# Designing a Minibinder Against an ArsR Family Transcriptional Regulator

The target is an ArsR family transcriptional regulator from Micromonosporaceae, and the binder is a 94-residue minibinder.

Target sequence: MTIPVVASRADVQVAARLFHGLAEPTRLALLTVLLDGERTVTELVRAVGASQSGVSGHLACLRSCGLVTSSPGPGRSVRYRLASTSLHTLLRAAEELLADGGHPVTLCAEQGSQYL

Starting design: HNEDELVEILEEIFDILAEIFDILAELEQEVKEYIKERGLKGDEVAERILDRIGEAFDELMIAFAIFMDIVDEYLSEEEADEFRERLMDYFNRQ

Co-folded model of the target and the binder:
Amino acid sequence: MTIPVVASRADVQVAARLFHGLAEPTRLALLTVLLDGERTVTELVRAVGASQSGVSGHLACLRSCGLVTSSPGPGRSVRYRLASTSLHTLLRAAEELLADGGHPVTLCAEQGSQYL
Amino acid sequence: HNEDELVEILEEIFDILAEIFDILAELEQEVKEYIKERGLKGDEVAERILDRIGEAFDELMIAFAIFMDIVDEYLSEEEADEFRERLMDYFNRQ
């Protein structure tokens, strides 16, 4: 063995995009609210206390990163949800990592099922 | 396929969508300021106006989603990532 294996640049860029999507406090807060189920933009605005334009913009970012999807809601509203239950696992791993470093936080209300 | 022309067209479309977003965000702010100045928080008509502005944002976000789907379908991964970064940079400043 003479040369270490390095992840491809393309793979690293795809992964970096994911973390760039997560690296904003309002976007993280939105994801934590969505762990509890689908929400309209208005419900998300109320939950995180930000402007409509700000939340809408962050949701566009999250969608572009593949972290959320949307579907029609009541009237003309749009409902957003997590794109994958893997986000629960990722956020729990982040909690564990932070706790190991001495910074315990709560991102997921409970262990367990994606069913909320 | 003439990718330089396609990228240029998509850049123009992105700029149009962003301009519409800016106008709508300014409208939202002006309406909220008017509601605050007049003591209308919770007023039924004022809330309906804010709800309609919210619906307009929802429609615009559908347009951004369609735009990114087209970018992902027709451009290389490198070019699509550049549009994704542009979208992230734009909305991080909002």

Nobody has made or tested any binder shown here: the structures are modelled, and every effect on binding is a prediction.

## D58M

We begin on the binder's second helix, at D58. Its side chain hydrogen-bonds to the backbone of the target's V78 and also rests against that residue, which lies in a strand. The substitution puts methionine there, trading a charged side chain for a greasy one of moderate size.

The D58M variant is predicted to lose a great deal of affinity for the target, so D58 stays.

The modelled complex no longer settles into a trustworthy arrangement, so there are no new contacts to read. What we can say is that methionine's side chain cannot make the hydrogen bond that aspartate makes to V78, and that is probably a large part of the loss.

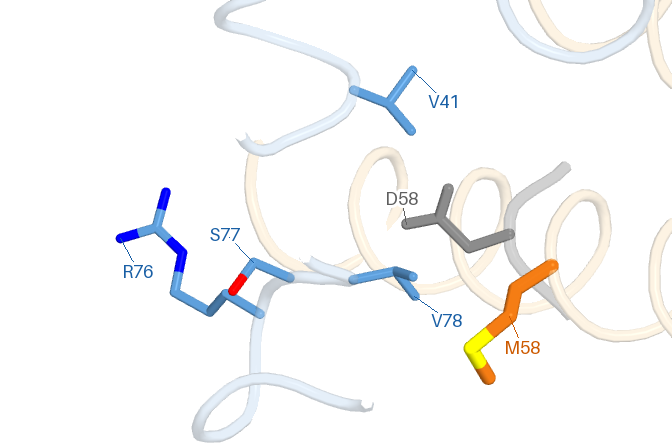
D58M on the binder, with the target's V41, R76, S77 and V78; the old side chain is gray, the new one orange and the target's residues blue. These views use one predicted model apiece and draw its polar contacts as dashes; a bond that most other predictions lack is treated as absent in the text.

## A65D

Further along the same helix sits A65, a small residue touching the target's R63. One turn on, the binder's D69 already forms a salt bridge with that same arginine. The substitution is alanine to aspartate, which places a second acid near R63.

Predicted affinity after A65D stands about level with that of the best design so far, and alanine is kept.

In the model, D65 does form a salt bridge with R63, but D69 loses its own. The likely reading is that one salt bridge has replaced another, with no net gain in charge pairing.

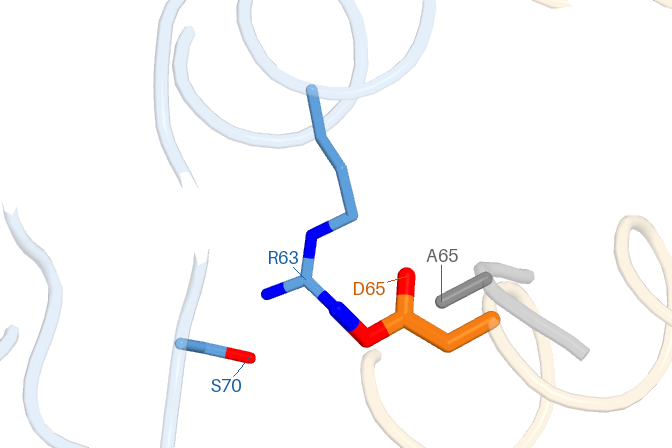
A65D on the binder, with the target's R63 and S70.

## R84K

Now to the third helix. R84 reaches the target's S64, touching it and hydrogen-bonding to its backbone. It also lies against the target's R17, an awkward neighbour because both carry positive charge. Lysine keeps the charge but changes the shape of the group that carries it.

R84K appears roughly inconsequential for binding, as far as the prediction goes. The arginine remains.

K84 keeps only a slight contact with S64, and the hydrogen bond is gone. So is the close approach to R17, and relief from that repulsion may offset what is lost at S64.

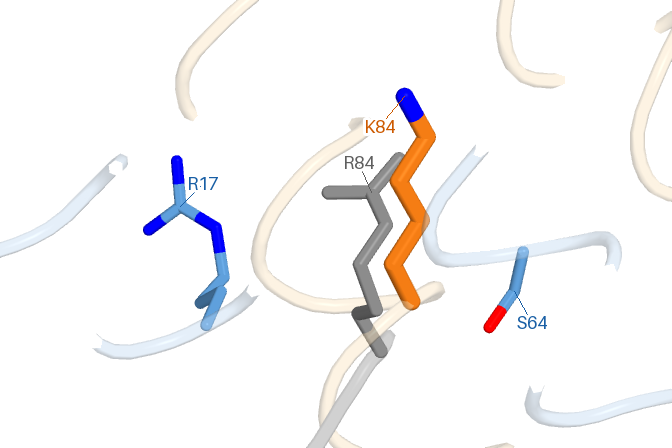
R84K on the binder, with the target's R17 and S64.

## F21Y, E55D and N92S

This variant carries three substitutions, one on each helix. F21, on helix 1, packs against the target's S53. E55, on helix 2, lies along the target's R76. N92, near the end of helix 3, hydrogen-bonds to the target's R27. They become tyrosine, aspartate and serine: one added hydroxyl and two shorter polar side chains.

Assessed together, F21Y, E55D and N92S give a binder that is predicted to underperform the best design so far. None of the three is carried forward.

The model offers no reliable placement for the new side chains. Serine is shorter than asparagine and may not reach R27 as well, but the three changes came together, so the blame cannot be assigned.

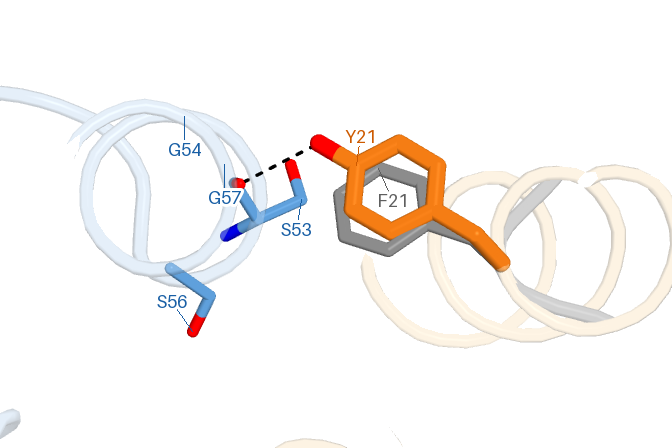
F21Y on the binder, with the target's S53, G54, S56 and G57.

## A25S

A25 is a small residue on helix 1, just grazing the target's S53. Serine adds a single hydroxyl, which could in principle find a polar partner.

The A25S variant's affinity probably stays about level with that of the best design so far, by prediction. Alanine is retained.

S25 grazes S53 much as alanine did, so the hydroxyl earns nothing visible. More curious is the binder's E28, whose hydrogen bonds to the backbone of the target's Q52 and S53 disappear from this model. The contacts do not explain why the predicted affinity holds up regardless.

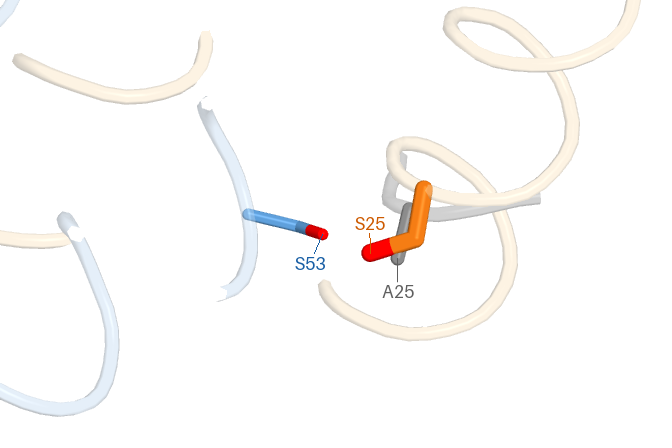
A25S on the binder, with the target's S53.

## E28A, G54Y and N92M

Here are three more substitutions at once. E28, on helix 1, hydrogen-bonds to the backbone of the target's Q52 and S53 and lies against Q52. G54, on helix 2, makes only a light contact with Q52. N92 is the residue that hydrogen-bonds to the target's R27. In their place come alanine, tyrosine and methionine.

The E28A, G54Y and N92M variant is predicted to lose affinity for the target, and all three positions revert.

Again the modelled pose is too uncertain to give contacts. Alanine and methionine have side chains that cannot hydrogen-bond as glutamate and asparagine do, which fits the loss, though the bulky tyrosine replacing glycine could contribute just as well.

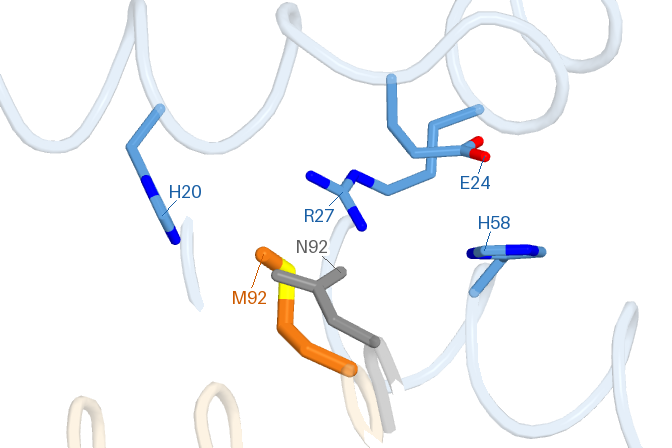
N92M on the binder, with the target's H20, E24, R27 and H58.

## L87I

L87 is on helix 3, lightly touching the target's A60, C61 and S64. Isoleucine has the same number of atoms and the same greasy character, differing only in where the chain branches.

Predicted affinity after L87I stands about level with that of the best design so far, and leucine stays.

I87 touches the same three target residues just as lightly. One aliphatic side chain has replaced another of equal size, so a flat result is what we might expect.

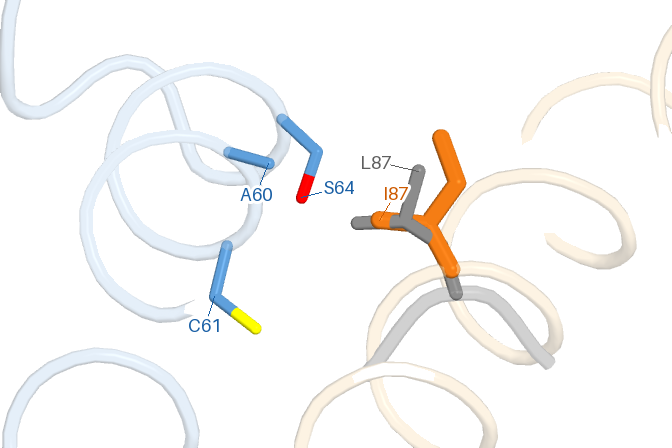
L87I on the binder, with the target's A60, C61 and S64.

## R52Y, M61K and M88K

Two of these substitutions bring in lysine. R52, on helix 2, sits near the target's R76, like charge facing like. M61, on the same helix, packs against the target's S56. M88, on helix 3, nestles among the target's H20, C61 and C65. The new residues are tyrosine at 52 and lysine at both 61 and 88.

Together, R52Y, M61K and M88K appear strongly detrimental to predicted binding. The starting residues remain at all three positions.

No dependable pose emerges. Placing charged lysines where methionines had been packing is a plausible cause, but the variant cannot tell us which substitution matters most.

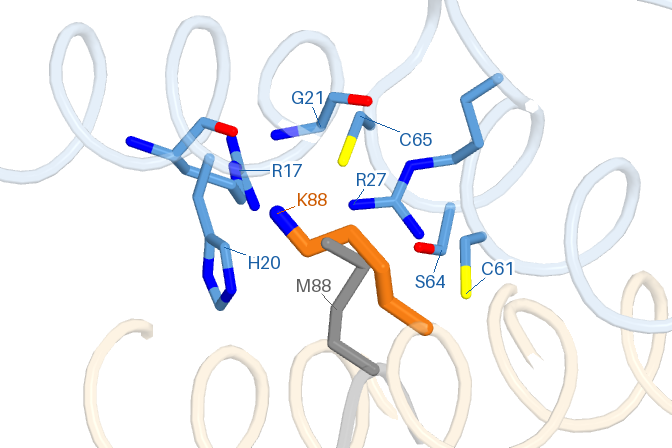
M88K on the binder, laid onto the earlier design's pose, with the target's R17, H20, G21, R27, C61, S64 and C65.

## M61L, E85D and F91I

We return to position 61 with a different side chain and add two changes on helix 3. M61 packs against the target's S56. E85 has no steady contact with the target. F91 packs against the target's G57, A60 and C61. They become leucine, aspartate and isoleucine.

Assessed as a set, M61L, E85D and F91I give a binder that is predicted to outperform the best design so far by a wide margin. All three are carried forward.

L61 now reaches the target's A60 and Y80 as well as S56. D85 forms a salt bridge with the target's R17, and I91 touches G57, H58 and C61. Wider greasy contact and a new charge pair probably both help, but their shares cannot be separated here.

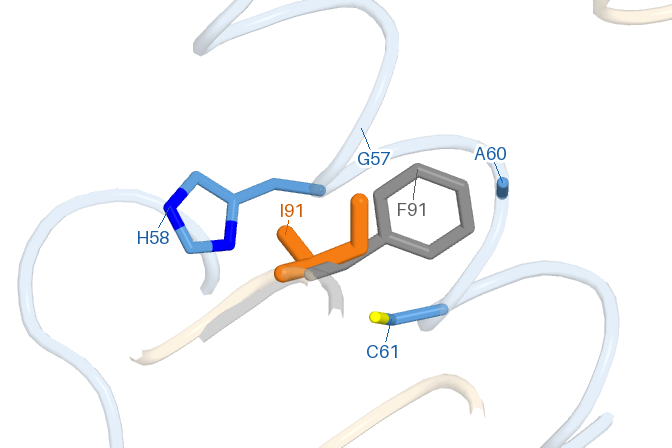
F91I on the binder, with the target's G57, H58, A60 and C61.

## M68F

With those three in place, we look at M68 on helix 2, which packs against the target's S64. Phenylalanine swaps a flexible chain for a rigid aromatic ring.

The M68F variant's affinity probably rises above that of the best design so far, according to the prediction. F68 is carried forward.

The contact list is unchanged: F68 still packs against S64. The ring may simply cover that spot better, but the contacts alone do not show where the gain comes from.

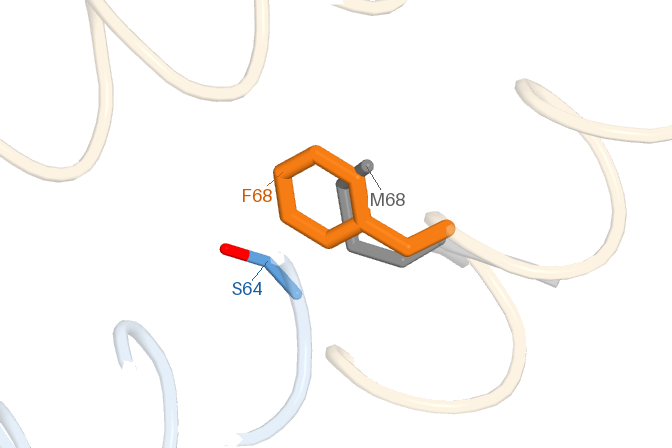
M68F on the binder, with the target's S64.

## F21H

Back on helix 1, F21 now packs against both S53 and G57 of the target. Histidine is also a ring, but smaller and more polar.

The F21H variant is predicted to lose affinity for the target, so phenylalanine stays.

H21 gains a hydrogen bond to the backbone of S53 and still packs there, yet it lets go of G57. Elsewhere the binder's D69 loses its salt bridge with the target's R63. The new hydrogen bond probably does not repay the lost greasy contact.

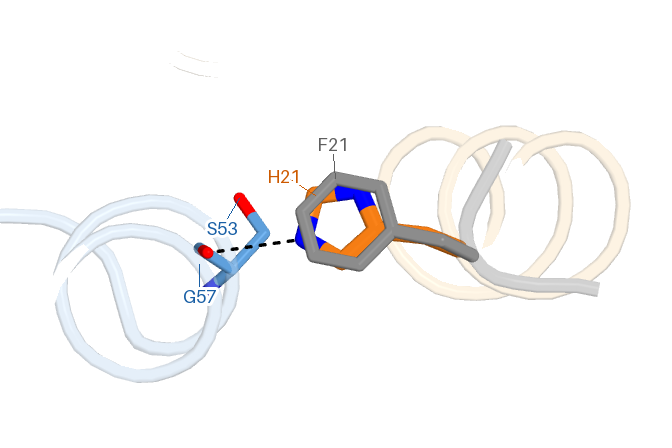
F21H on the binder, with the target's S53 and G57.

## N92D

N92 still hydrogen-bonds to the target's R27. Aspartate is nearly the same size and shape, but carries a negative charge.

Predicted affinity after N92D stands above that of the best design so far, and D92 is carried forward.

The hydrogen bond becomes a salt bridge with R27. This substitution was made alone, so the improvement belongs to it, and opposite charges meeting is the natural explanation.

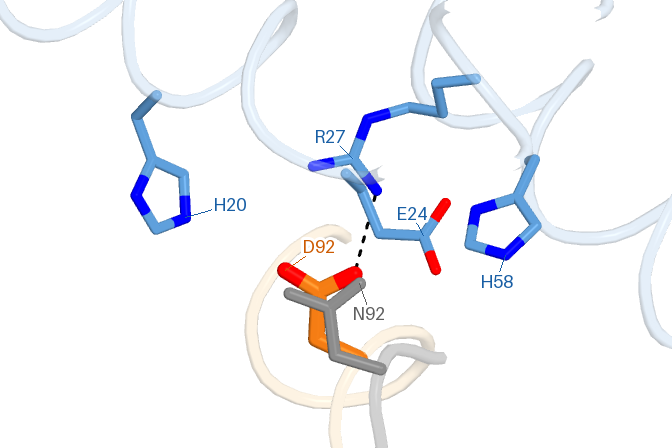
N92D on the binder, with the target's H20, E24, R27 and H58.

## E28H

E28 hydrogen-bonds to the backbone of the target's Q52 and S53, bonds to S53 a second way, and packs on Q52. Histidine is the replacement, this time with nothing else altered.

E28H appears detrimental to predicted binding, and glutamate is kept.

H28 still rests on Q52, but every one of those hydrogen bonds is missing. Their loss is the likeliest reason for the decline.

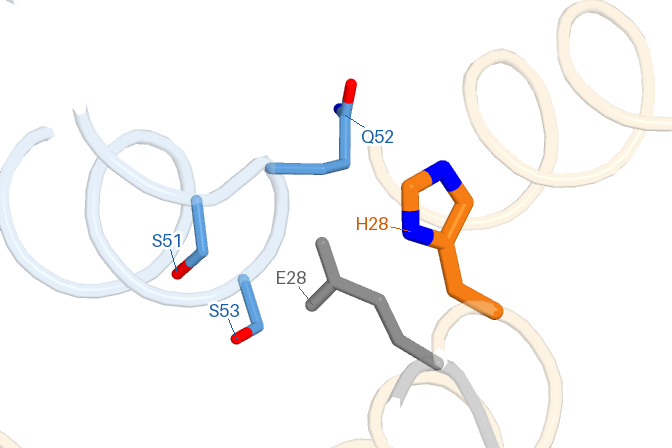
E28H on the binder, with the target's S51, Q52 and S53.

## L87K

L87, where isoleucine was tried earlier, now packs against the target's A60 and C61. Lysine is longer and positively charged.

Assessed on its own, L87K gives a binder that is predicted to underperform the best design so far badly. Leucine remains.

The modelled complex loses its reliable pose. A charge placed against alanine and cysteine probably pays a cost that isoleucine, being uncharged, did not.

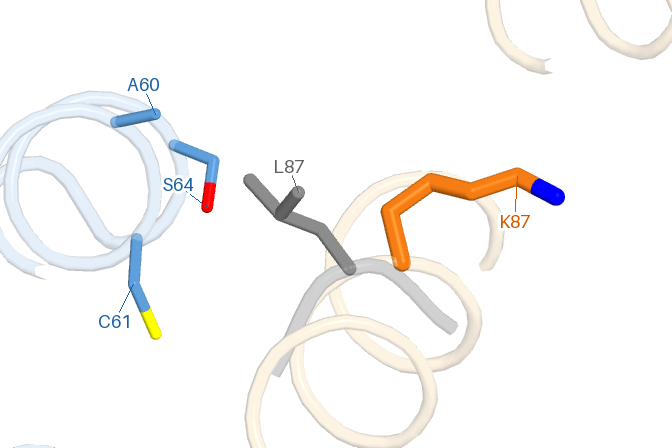
L87K on the binder, with the target's A60, C61 and S64.

## K32N, D69E and D92Y

K32, on helix 1, only brushes the target's S51. D69 and D92 each hold a salt bridge, with the target's R63 and R27 respectively. The substitutions are asparagine, glutamate and tyrosine.

The affinity of the K32N, D69E and D92Y variant probably sinks far below that of the best design so far, by prediction. None is carried forward.

None of the three new residues keeps a steady contact with the target, and both salt bridges vanish. Tyrosine has no negative charge to offer R27. Glutamate does keep its charge, but its extra length may not suit the spot facing R63.

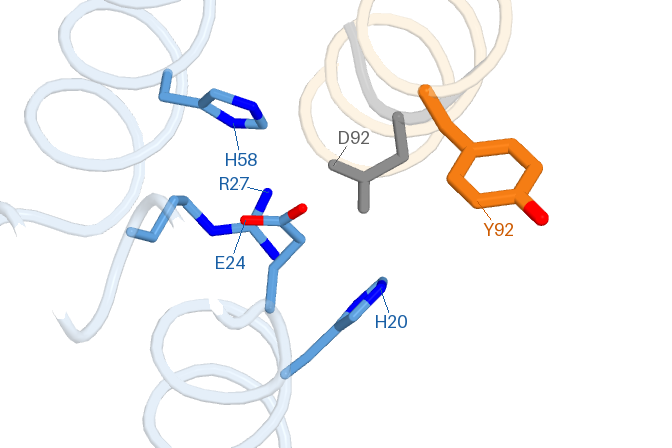
D92Y on the binder, with the target's H20, E24, R27 and H58.

## D4E, I66E and M88F

D4 and I66 have no steady contact with the target, and both become glutamate. M88 packs among the target's H20, G21, R27 and C61, and becomes phenylalanine.

The D4E, I66E and M88F variant is predicted to keep roughly the affinity of the best design so far, so the earlier residues stay.

F88 covers the same four target residues and adds C65. One large greasy side chain stands in for another, which fits the level result, while the two glutamates still touch nothing.

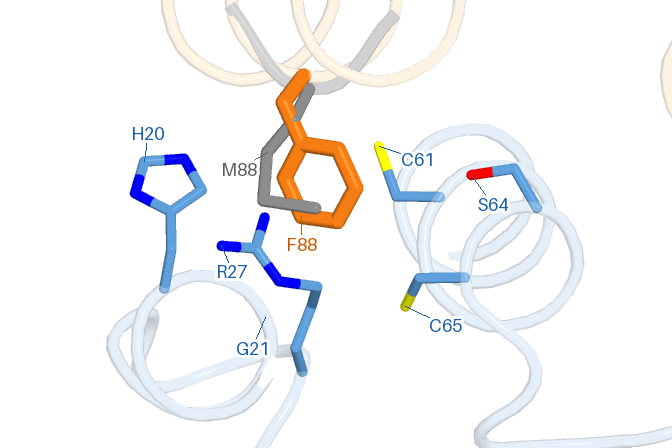
M88F on the binder, with the target's H20, G21, R27, C61, S64 and C65.

## The best design overall

The best design is the start plus M61L, E85D, F91I, M68F and N92D, and it is predicted to bind far better than the start.

Final design: HNEDELVEILEEIFDILAEIFDILAELEQEVKEYIKERGLKGDEVAERILDRIGEAFDELLIAFAIFFDIVDEYLSEEEADEFRDRLMDYIDRQ

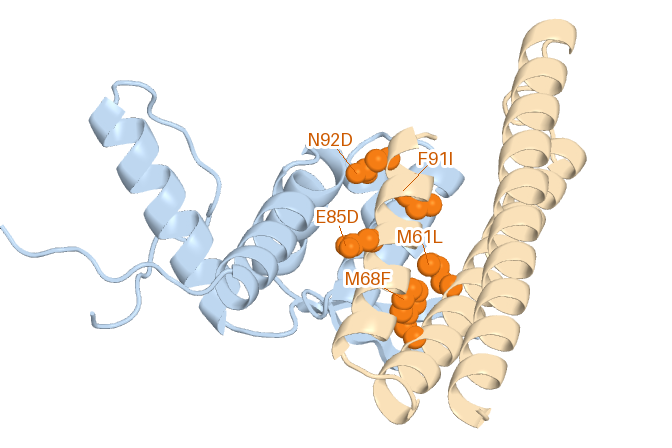
The whole final complex, target in pale blue and binder in pale orange, with the side chains that differ from the start as orange spheres.

## What this target wants from a binder

The predictions favor a greasy centre ringed by acids. Toward the target's S56, G57, A60 and C61, the binder does well with F21, L61, L87, M88 and I91. Position 87 accepts leucine or isoleucine but not lysine. Position 88 seems to accept methionine or phenylalanine, while lysine there failed only in company. At 21, phenylalanine is favored over histidine, and at 68, facing S64, over methionine.

Around that centre, the target's arginines call for acids. D92 facing R27 is the clearest case, since it was tested alone. D85 facing R17 looks helpful, but it arrived with two other changes. For R63, aspartate at 69 serves well, and a second one at 65 adds nothing.

The target's exposed backbone matters too. E28 serves Q52 and S53, and losing its hydrogen bonds usually goes with weaker predicted binding, though A25S is an exception. D58 beside V78 should not become methionine.

What to avoid, then, is lysine in the greasy centre and the loss of an acid that already has a partner.